# Editing a nanobody against RlpA

A tryptophan sits on a strand of the bacterial enzyme RlpA, an endolytic peptidoglycan transglycosylase, at the site our nanobody is modelled against. All structures here are computed, as is each verdict on whether an edit strengthens, weakens or preserves binding; nothing is measured.

Target sequence: MPFARFAALAVLAVALSGCASRGGPPGEGWGTEAPSDSGPAAHEAREIGRGLASWYGEPHHGRRTANGEVFDMNTLTAAHKTLPFGTRVRVENPATGQAVVVRINDRGPFRPGRVIDLSRAAAERIGLVQAGVAPVVLYAAD

Starting nanobody: QVQLQESGGGLVQAGGSLRLSCAASGNLLRINGMGWYRQAPGKEREFVAAIYVSGYTEYADSVKGRFTISRDNAKNTVYLQMNSLKPEDTAVYYCASPSEFYWGQGTQVTVSS

In silico complex, binder last:
């Protein structure tokens, strides 16, 4: 038998009185408190790499990436040596405290120490553009 | 399309100096990283130095303290000043933007002992 589903109904004056839920209104699609999406769990996700990140942009814009897509520097994509195309990666810049999720659609960089090259849009999200290169931590993203 | 052209290679005696230049046909301010790589006969191409849009520089350990990379955005040019040259520095030197996947044609540097 499913657990106690009756508790949500009447705590506050919105729906009916009585033993109503303390949550949102009764109904489908609403009534469960949404968790914060910025919680510590994102930082405790599985680390899959760390090293230097750089970015690429306008001279490559409109050319094809290694997976055959047209590179659009305004979308959140990245180049990685080995991750399957389509893999989503959370890229964190510890210097700025900012992070972005990118989709792998390209190959490279093939230089030791550099672990990922971001689209310009992704680099902007984590404050990498002006620096040109910075240390990052990579996490698996869902 | 960005095109890169190296110049300044040549023959020099050990202990001497050369300055390499890399002229870009595109706007260097829109190219994040520029650098130098080299390839000696029978060896793999190796990283030498890079300069980023911020002015941050990187050097291979084998050239630190002897080589200096710089850029002149007004001239769309990146330079590699090579001092205290050794015979081991003999190679074809390539200008490249690894982040933008562009490579020059190369310029030969030969250091005689």
């Amino acid at each position: 038998m499913p657990f106690a589903r009756f508790a949500a109904l009447a705590v506050l004056a919105v729906a009916l009185s009585g033993c109503a839920s303390r949550g949102g209104p009764p109904g489908e699609g609403w009534g469960t408190e949404a968790p914060s999406d910025s919680g510590p769990a994102a930082h405790e996700a599985r680390e899959i790499g760390r090293g230097l990140a750089s970015w690429y942009g306008e001279p490559h814009h409109g050319r094809r990436t290694a997976n055959g897509e047209v590179f659009d520097m305004n979308t959140l994509t990245a180049a990685h040596k080995t991750l399957p195309f389509g893999t989503r990666v959370r890229v964190e810049n510890p210097a700025t405290g900012q992070a972005v999720v990118v989709r792998i659609n390209d190959r490279g960089p093939f230089r030791p120490g550099r672990v990922i090259d971001l689209s310009r849009a992704a680099a902007e999200r984590i404050g990498l553009v002006q620096a040109g290169v910075a240390p990052v931590v990579l996490y698996a993203a869902d | 399309q960005v095109q890169l052209q190296e110049s300044g290679g040549g023959l020099v005696q050990a202990g001497g100096s050369l300055r390499l230049s890399c002229a870009a046909s595109g706007n260097l301010l829109r190219i994040n990283g520029m650098g130098w790589y080299r390839q000696a006969p029978g060896k793999e191409r190796e990283f030498v130095a890079a300069i980023y849009v911020s002015g941050y520089t990187e050097y291979a350990d084998s050239v630190k303290g002897r080589f200096t990379i710089s850029r002149d955005n007004a001239k769309n040019t990146v330079y590699l000043q090579m001092n205290s040259l050794k015979p081991e520095d003999t190679a074809v030197y390539y200008c490249a933007s690894p982040s933008e996947f562009y490579w020059g044609q190369g310029t030969q540097v030969t250091v005689s002992s």

Numbering runs sequentially along each chain, with no antibody scheme. At the start, the binder's Asn32 rests on that tryptophan, the target's Trp55, with CDR2 near the target's Ala131 and CDR3 against its Pro59 and His60. Each round edits the best design so far, called the template.

Round 1. The binder with tyrosine in place of Ser54 is predicted to be a weaker hit than the template. This CDR2 serine touches the target's Ala131 and hydrogen-bonds to its backbone. With tyrosine, no reliable pose emerges, perhaps because the ring needs more room than this spot offers. Serine stays.

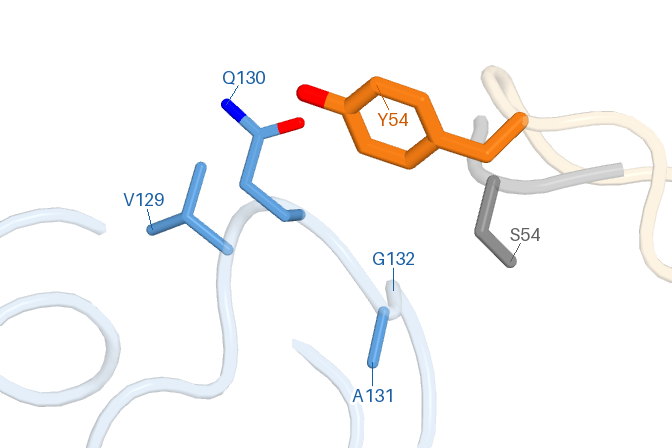
Tyrosine in place of Ser54 near the target's Gln130 and Ala131, with the old side chain gray, the new one orange and target residues blue. Each close-up shows one of several predicted models, with close polar atoms joined by dashes; the description keeps to bonds found in a majority of the models.

Round 2. For arginine in place of Phe101, the computed change in binding is a large increase. The CDR3 phenylalanine leans on the target's His60. Arginine keeps that contact and adds the target's Tyr56, a salt bridge to Asp106 and a hydrogen bond to the Arg107 backbone. A long, positive side chain seems to suit these aromatic and acidic surroundings. The pose shifts, bringing the binder's Ile31 and Ser99 into contact too, and this becomes the template.

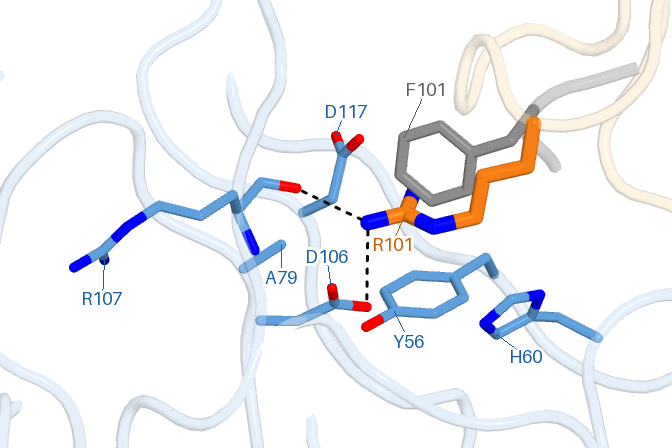
Arginine in place of Phe101, with the target's Tyr56, His60, Asp106 and Arg107.

Round 3. Introducing prolines in place of Val53 and Ser54 sharply lowers predicted affinity. The valine only grazes the target, while the serine bonds to its Ala131 backbone. The variant has no dependable pose. Prolines restrict a loop and lack a backbone NH, which may matter here, but neither edit can be singled out. Both are dropped.

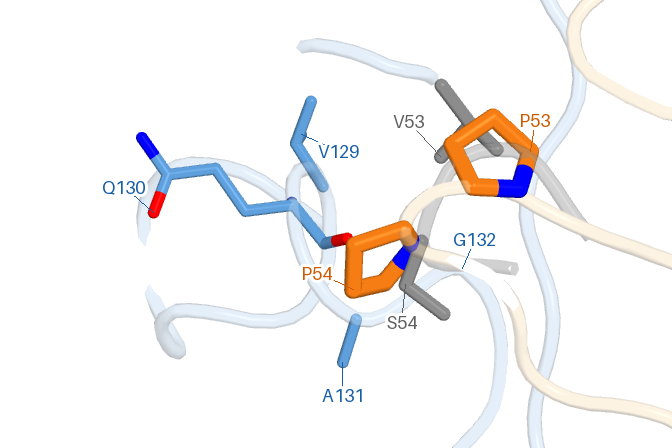
Prolines in place of Val53 and Ser54, laid onto the earlier pose beside the target's Val129 to Gly132.

Round 4. With aspartate in place of Arg30 and glutamate in place of Tyr56, the binder is a far weaker predicted hit. Arg30, in CDR1, brushes the target's Glu58; aspartate puts a like charge there, although it also pairs with the target's Arg120. In CDR2, glutamate gives up tyrosine's contact with the target's Val133. The pose shifts and other contacts fall away. Either edit could be responsible, and neither is kept.

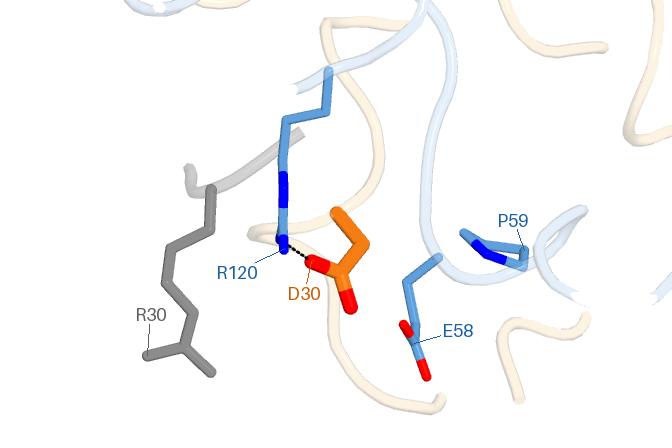
Aspartate in place of Arg30 near the target's Glu58 and Arg120, with the old binder laid onto the new pose.

Round 5. Valine in place of Glu100 brings a large decrease in computed binding. The CDR3 glutamate hydrogen-bonds to the backbone of the target's Phe110, which a valine side chain cannot do. The binder adopts a different pose, with valine just skimming the target's Pro26. That bond may help position the loop, and glutamate remains.

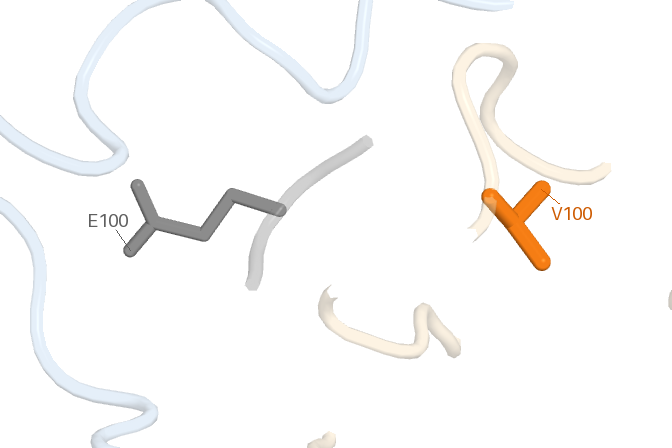
Valine in place of Glu100, with the old binder laid onto the new pose and no target residue near enough to draw.

Round 6. Putting aspartate in place of Tyr56 is predicted to lower affinity greatly. Tyrosine's contact with the target's Val133 gives way to no trustworthy pose at all. Together with round 4, this suggests that an acid is a poor substitute for a ring against this hydrophobic neighbor. The template stands.

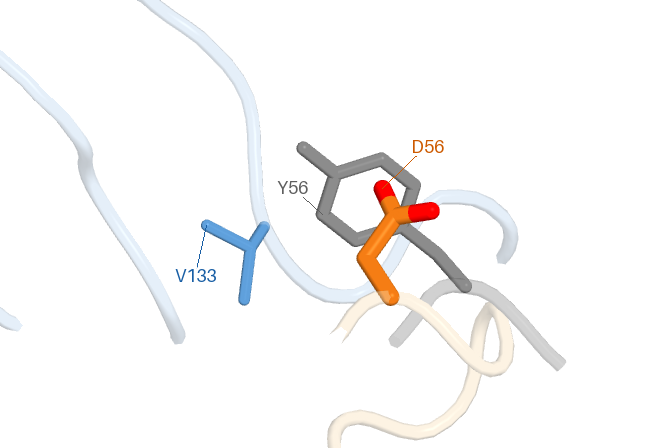
Aspartate in place of the binder's Tyr56, beside the target's Val133.

Round 7. The binder with glycine in place of Ser54 is a stronger predicted hit. Where serine touches the target's Ala131 and bonds to its backbone, glycine makes backbone-to-backbone hydrogen bonds with both Gln130 and Ala131. Shedding the side chain probably lets the two chains draw close, consistent with the tyrosine result. The binder's Tyr102 loses a hydrogen bond to the target's Pro59, but glycine joins the template.

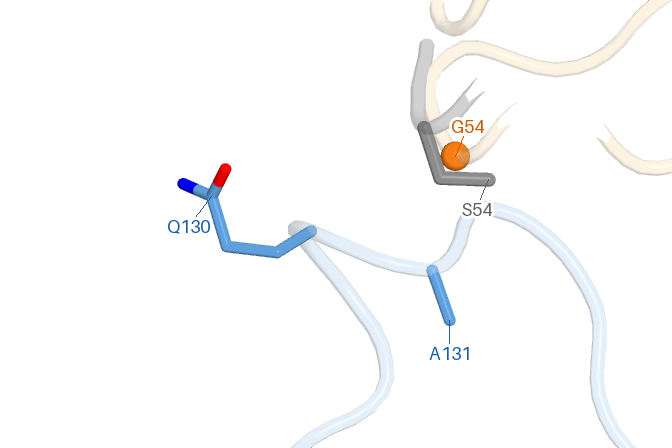
Glycine in place of Ser54, beside the target's Gln130 and Ala131.

Round 8. For lysine in place of Arg101, computed binding is about unchanged. Lysine still lies against the target's Tyr56 and His60 and pairs with Asp106. It lacks the Arg107 backbone bond and a salt bridge that arginine now makes with Asp117, while the binder's Tyr102 regains its lost bond. Reach and positive charge appear to be what matter. Arginine stays.

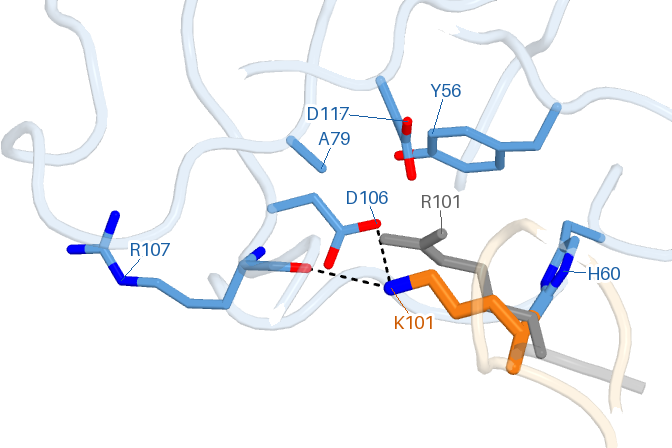
Lysine in place of Arg101, with the target's Tyr56, His60, Asp106 and Asp117.

Round 9. Introducing arginine in place of Tyr52 roughly preserves predicted affinity. The CDR2 tyrosine hydrogen-bonds to the target's Arg111 and Arg114 and touches Gly132 and Val133. In a different pose, arginine instead reaches the target's His60, Arg107 backbone and Asp117. One set of contacts seems to be traded for another, and tyrosine is retained.

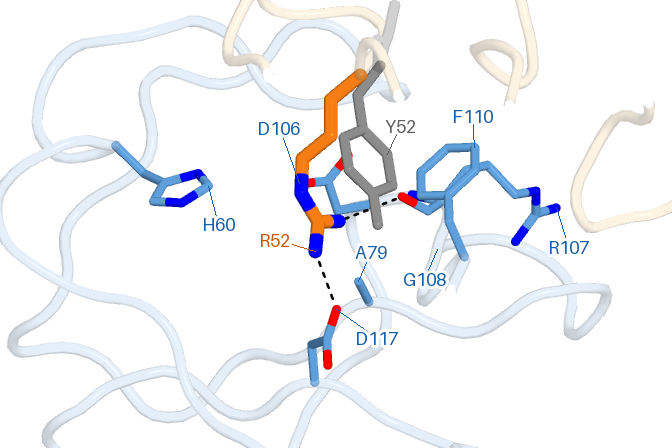
Arginine in place of Tyr52 near the target's His60, Arg107 and Asp117, with the old binder laid onto the new pose.

Round 10. With isoleucine in place of Tyr102, the binder is predicted to be a comparable hit. Both side chains rest on the target's Pro59, and isoleucine also meets His60. Nonpolar contact may be enough at this CDR3 position. The template is unchanged.

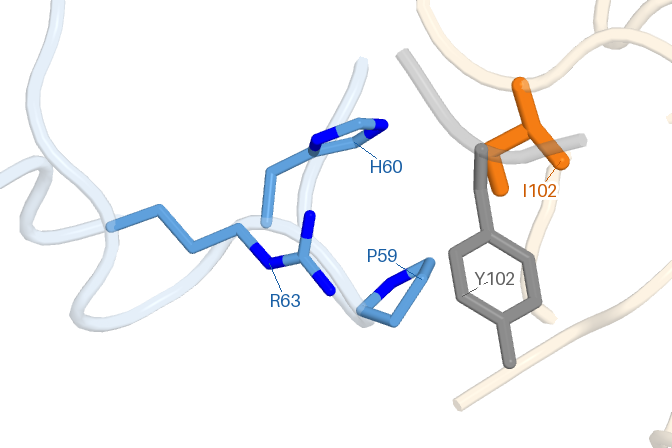
Isoleucine in place of Tyr102, with the target's Pro59 and His60.

Round 11. Valine in place of Met34 and lysine in place of Pro98 together increase computed binding. Neither residue at 34 makes lasting target contact. In CDR3, proline's backbone bond to the target's Arg114 gives way to lysine's contacts with Tyr56 and His60, hydrogen bonds to His60 and Arg107, and a salt bridge to Asp117. The pose shifts, engaging the binder's Gln1 but costing Gly54 its bond to the target's Gln130. Lysine's charge plausibly helps, though the edits are not tested apart. Both enter the template.

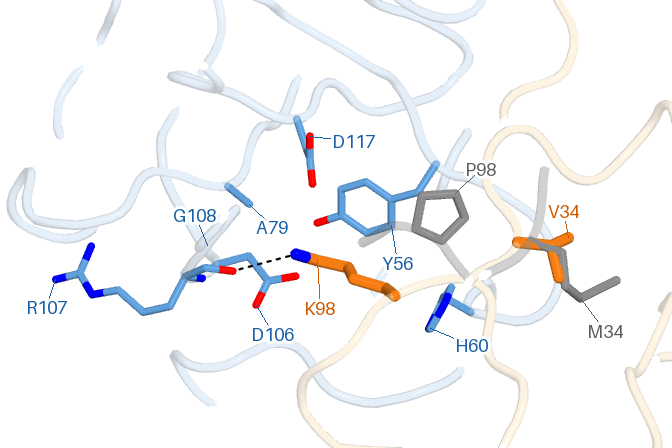
Lysine in place of Pro98 and valine in place of Met34, with the target's Tyr56, His60 and Asp117 and the old binder laid onto the new pose.

Round 12. Introducing serine in place of Asn32 and tryptophan in place of Lys98 lowers predicted affinity steeply. Serine keeps asparagine's contacts with the target's Trp55, trading a hydrogen bond to Gly132 for one to the target's Ser54. Tryptophan abandons lysine's partners, including Asp117, for Arg111 and Arg114, and the pose shifts. The lost salt bridge is a possible cause, but serine may contribute. Both are discarded.

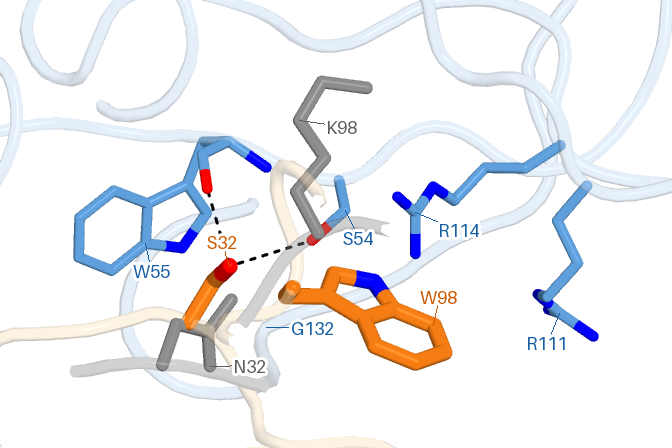
Tryptophan in place of Lys98 and serine in place of Asn32, with the target's Trp55, Arg111 and Arg114 and the old binder laid onto the new pose.

Round 13. The binder with leucine in place of Arg30 and phenylalanine in place of Glu58 is a much weaker predicted hit. Arg30 forms a salt bridge with the target's Glu58, while the binder's own Glu58 pairs with the target's Arg111 and Arg114. Hydrophobic replacements can make none of these bridges, and no credible pose results. Their separate costs are unknown, and the template keeps both charges.

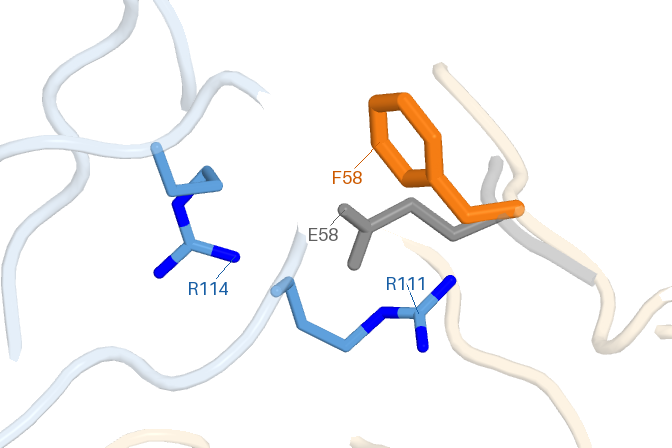
Phenylalanine in place of the binder's Glu58, laid onto the earlier pose beside the target's Arg111 and Arg114.

Round 14. For tryptophan in place of Ile31, the computed change is a large decrease in binding. Both touch the target's Pro59, but the pose shifts: the binder's Gln1 loses contacts with the target's Glu58 and Pro59, and Lys98 ends up near the target's like-charged Arg114. The bulky ring may push the binder out of position. Isoleucine stays.

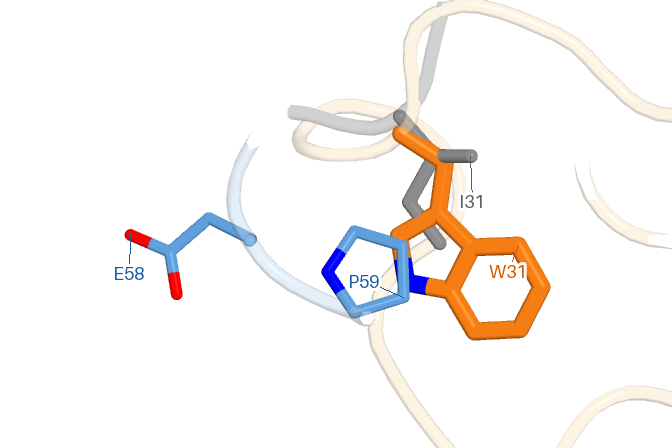
Tryptophan in place of Ile31, beside the target's Glu58 and Pro59.

Round 15. Putting proline in place of Gly54 is expected to lower affinity drastically. Glycine by now only lightly touches the target's Gln130 to Gly132, so lost contacts hardly explain why proline yields no reliable pose. Every variant here fits the idea that the loop needs a small, flexible residue. Glycine remains.

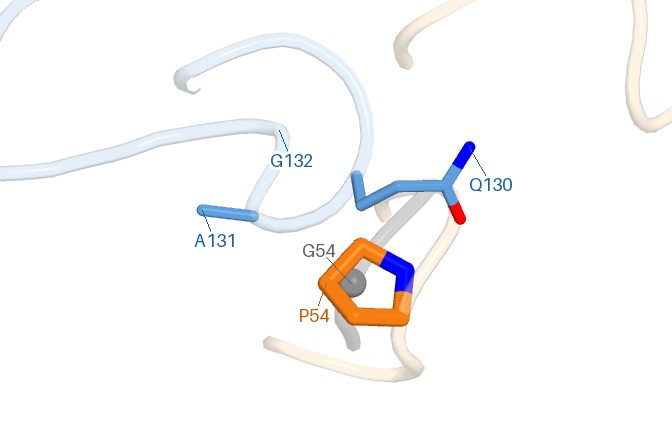
Proline in place of Gly54, beside the target's Gln130, Ala131 and Gly132.

The best design comes from round 11 and carries Val34, Gly54, Lys98 and Arg101. It is predicted to bind far better than the start, with a confidently modelled interface.

Final nanobody: QVQLQESGGGLVQAGGSLRLSCAASGNLLRINGVGWYRQAPGKEREFVAAIYVGGYTEYADSVKGRFTISRDNAKNTVYLQMNSLKPEDTAVYYCASKSERYWGQGTQVTVSS

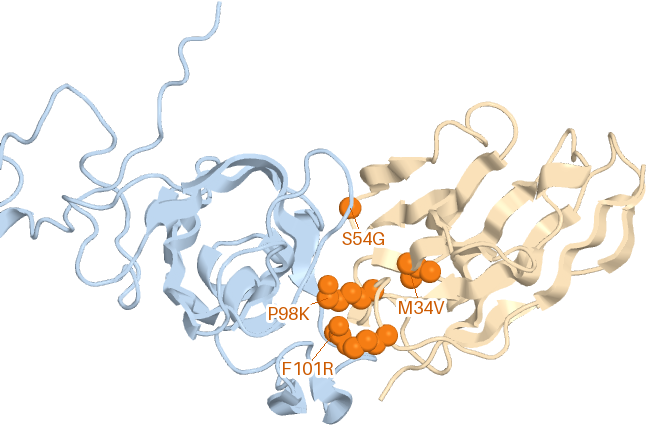
The final complex, with the target pale blue, the binder pale orange and the side chains that differ from the start as orange spheres.

So what does this target want? The predictions favor long, positive side chains in CDR3, facing its aspartates. In the final model, Lys98 takes Asp117 and lies against the target's Tyr56 and His60, while Arg101 pairs with Asp106. They also favor keeping the flanking charges: Arg30 opposite the target's Glu58, and the binder's Glu58 opposite Arg111 and Arg114.

Around these, the models favor Glu100 by the target's Phe110, Asn32 on its Trp55, a modest hydrophobic residue at 31 against its Pro59, tyrosine at 56 against its Val133, and glycine at 54. Positions 52 and 102 each tolerate the substitution tried. The edits to avoid, on these predictions, are bulk at 31 or 54, proline at 54, an acid at 56, valine at 100, and stripping the charges that complement the target.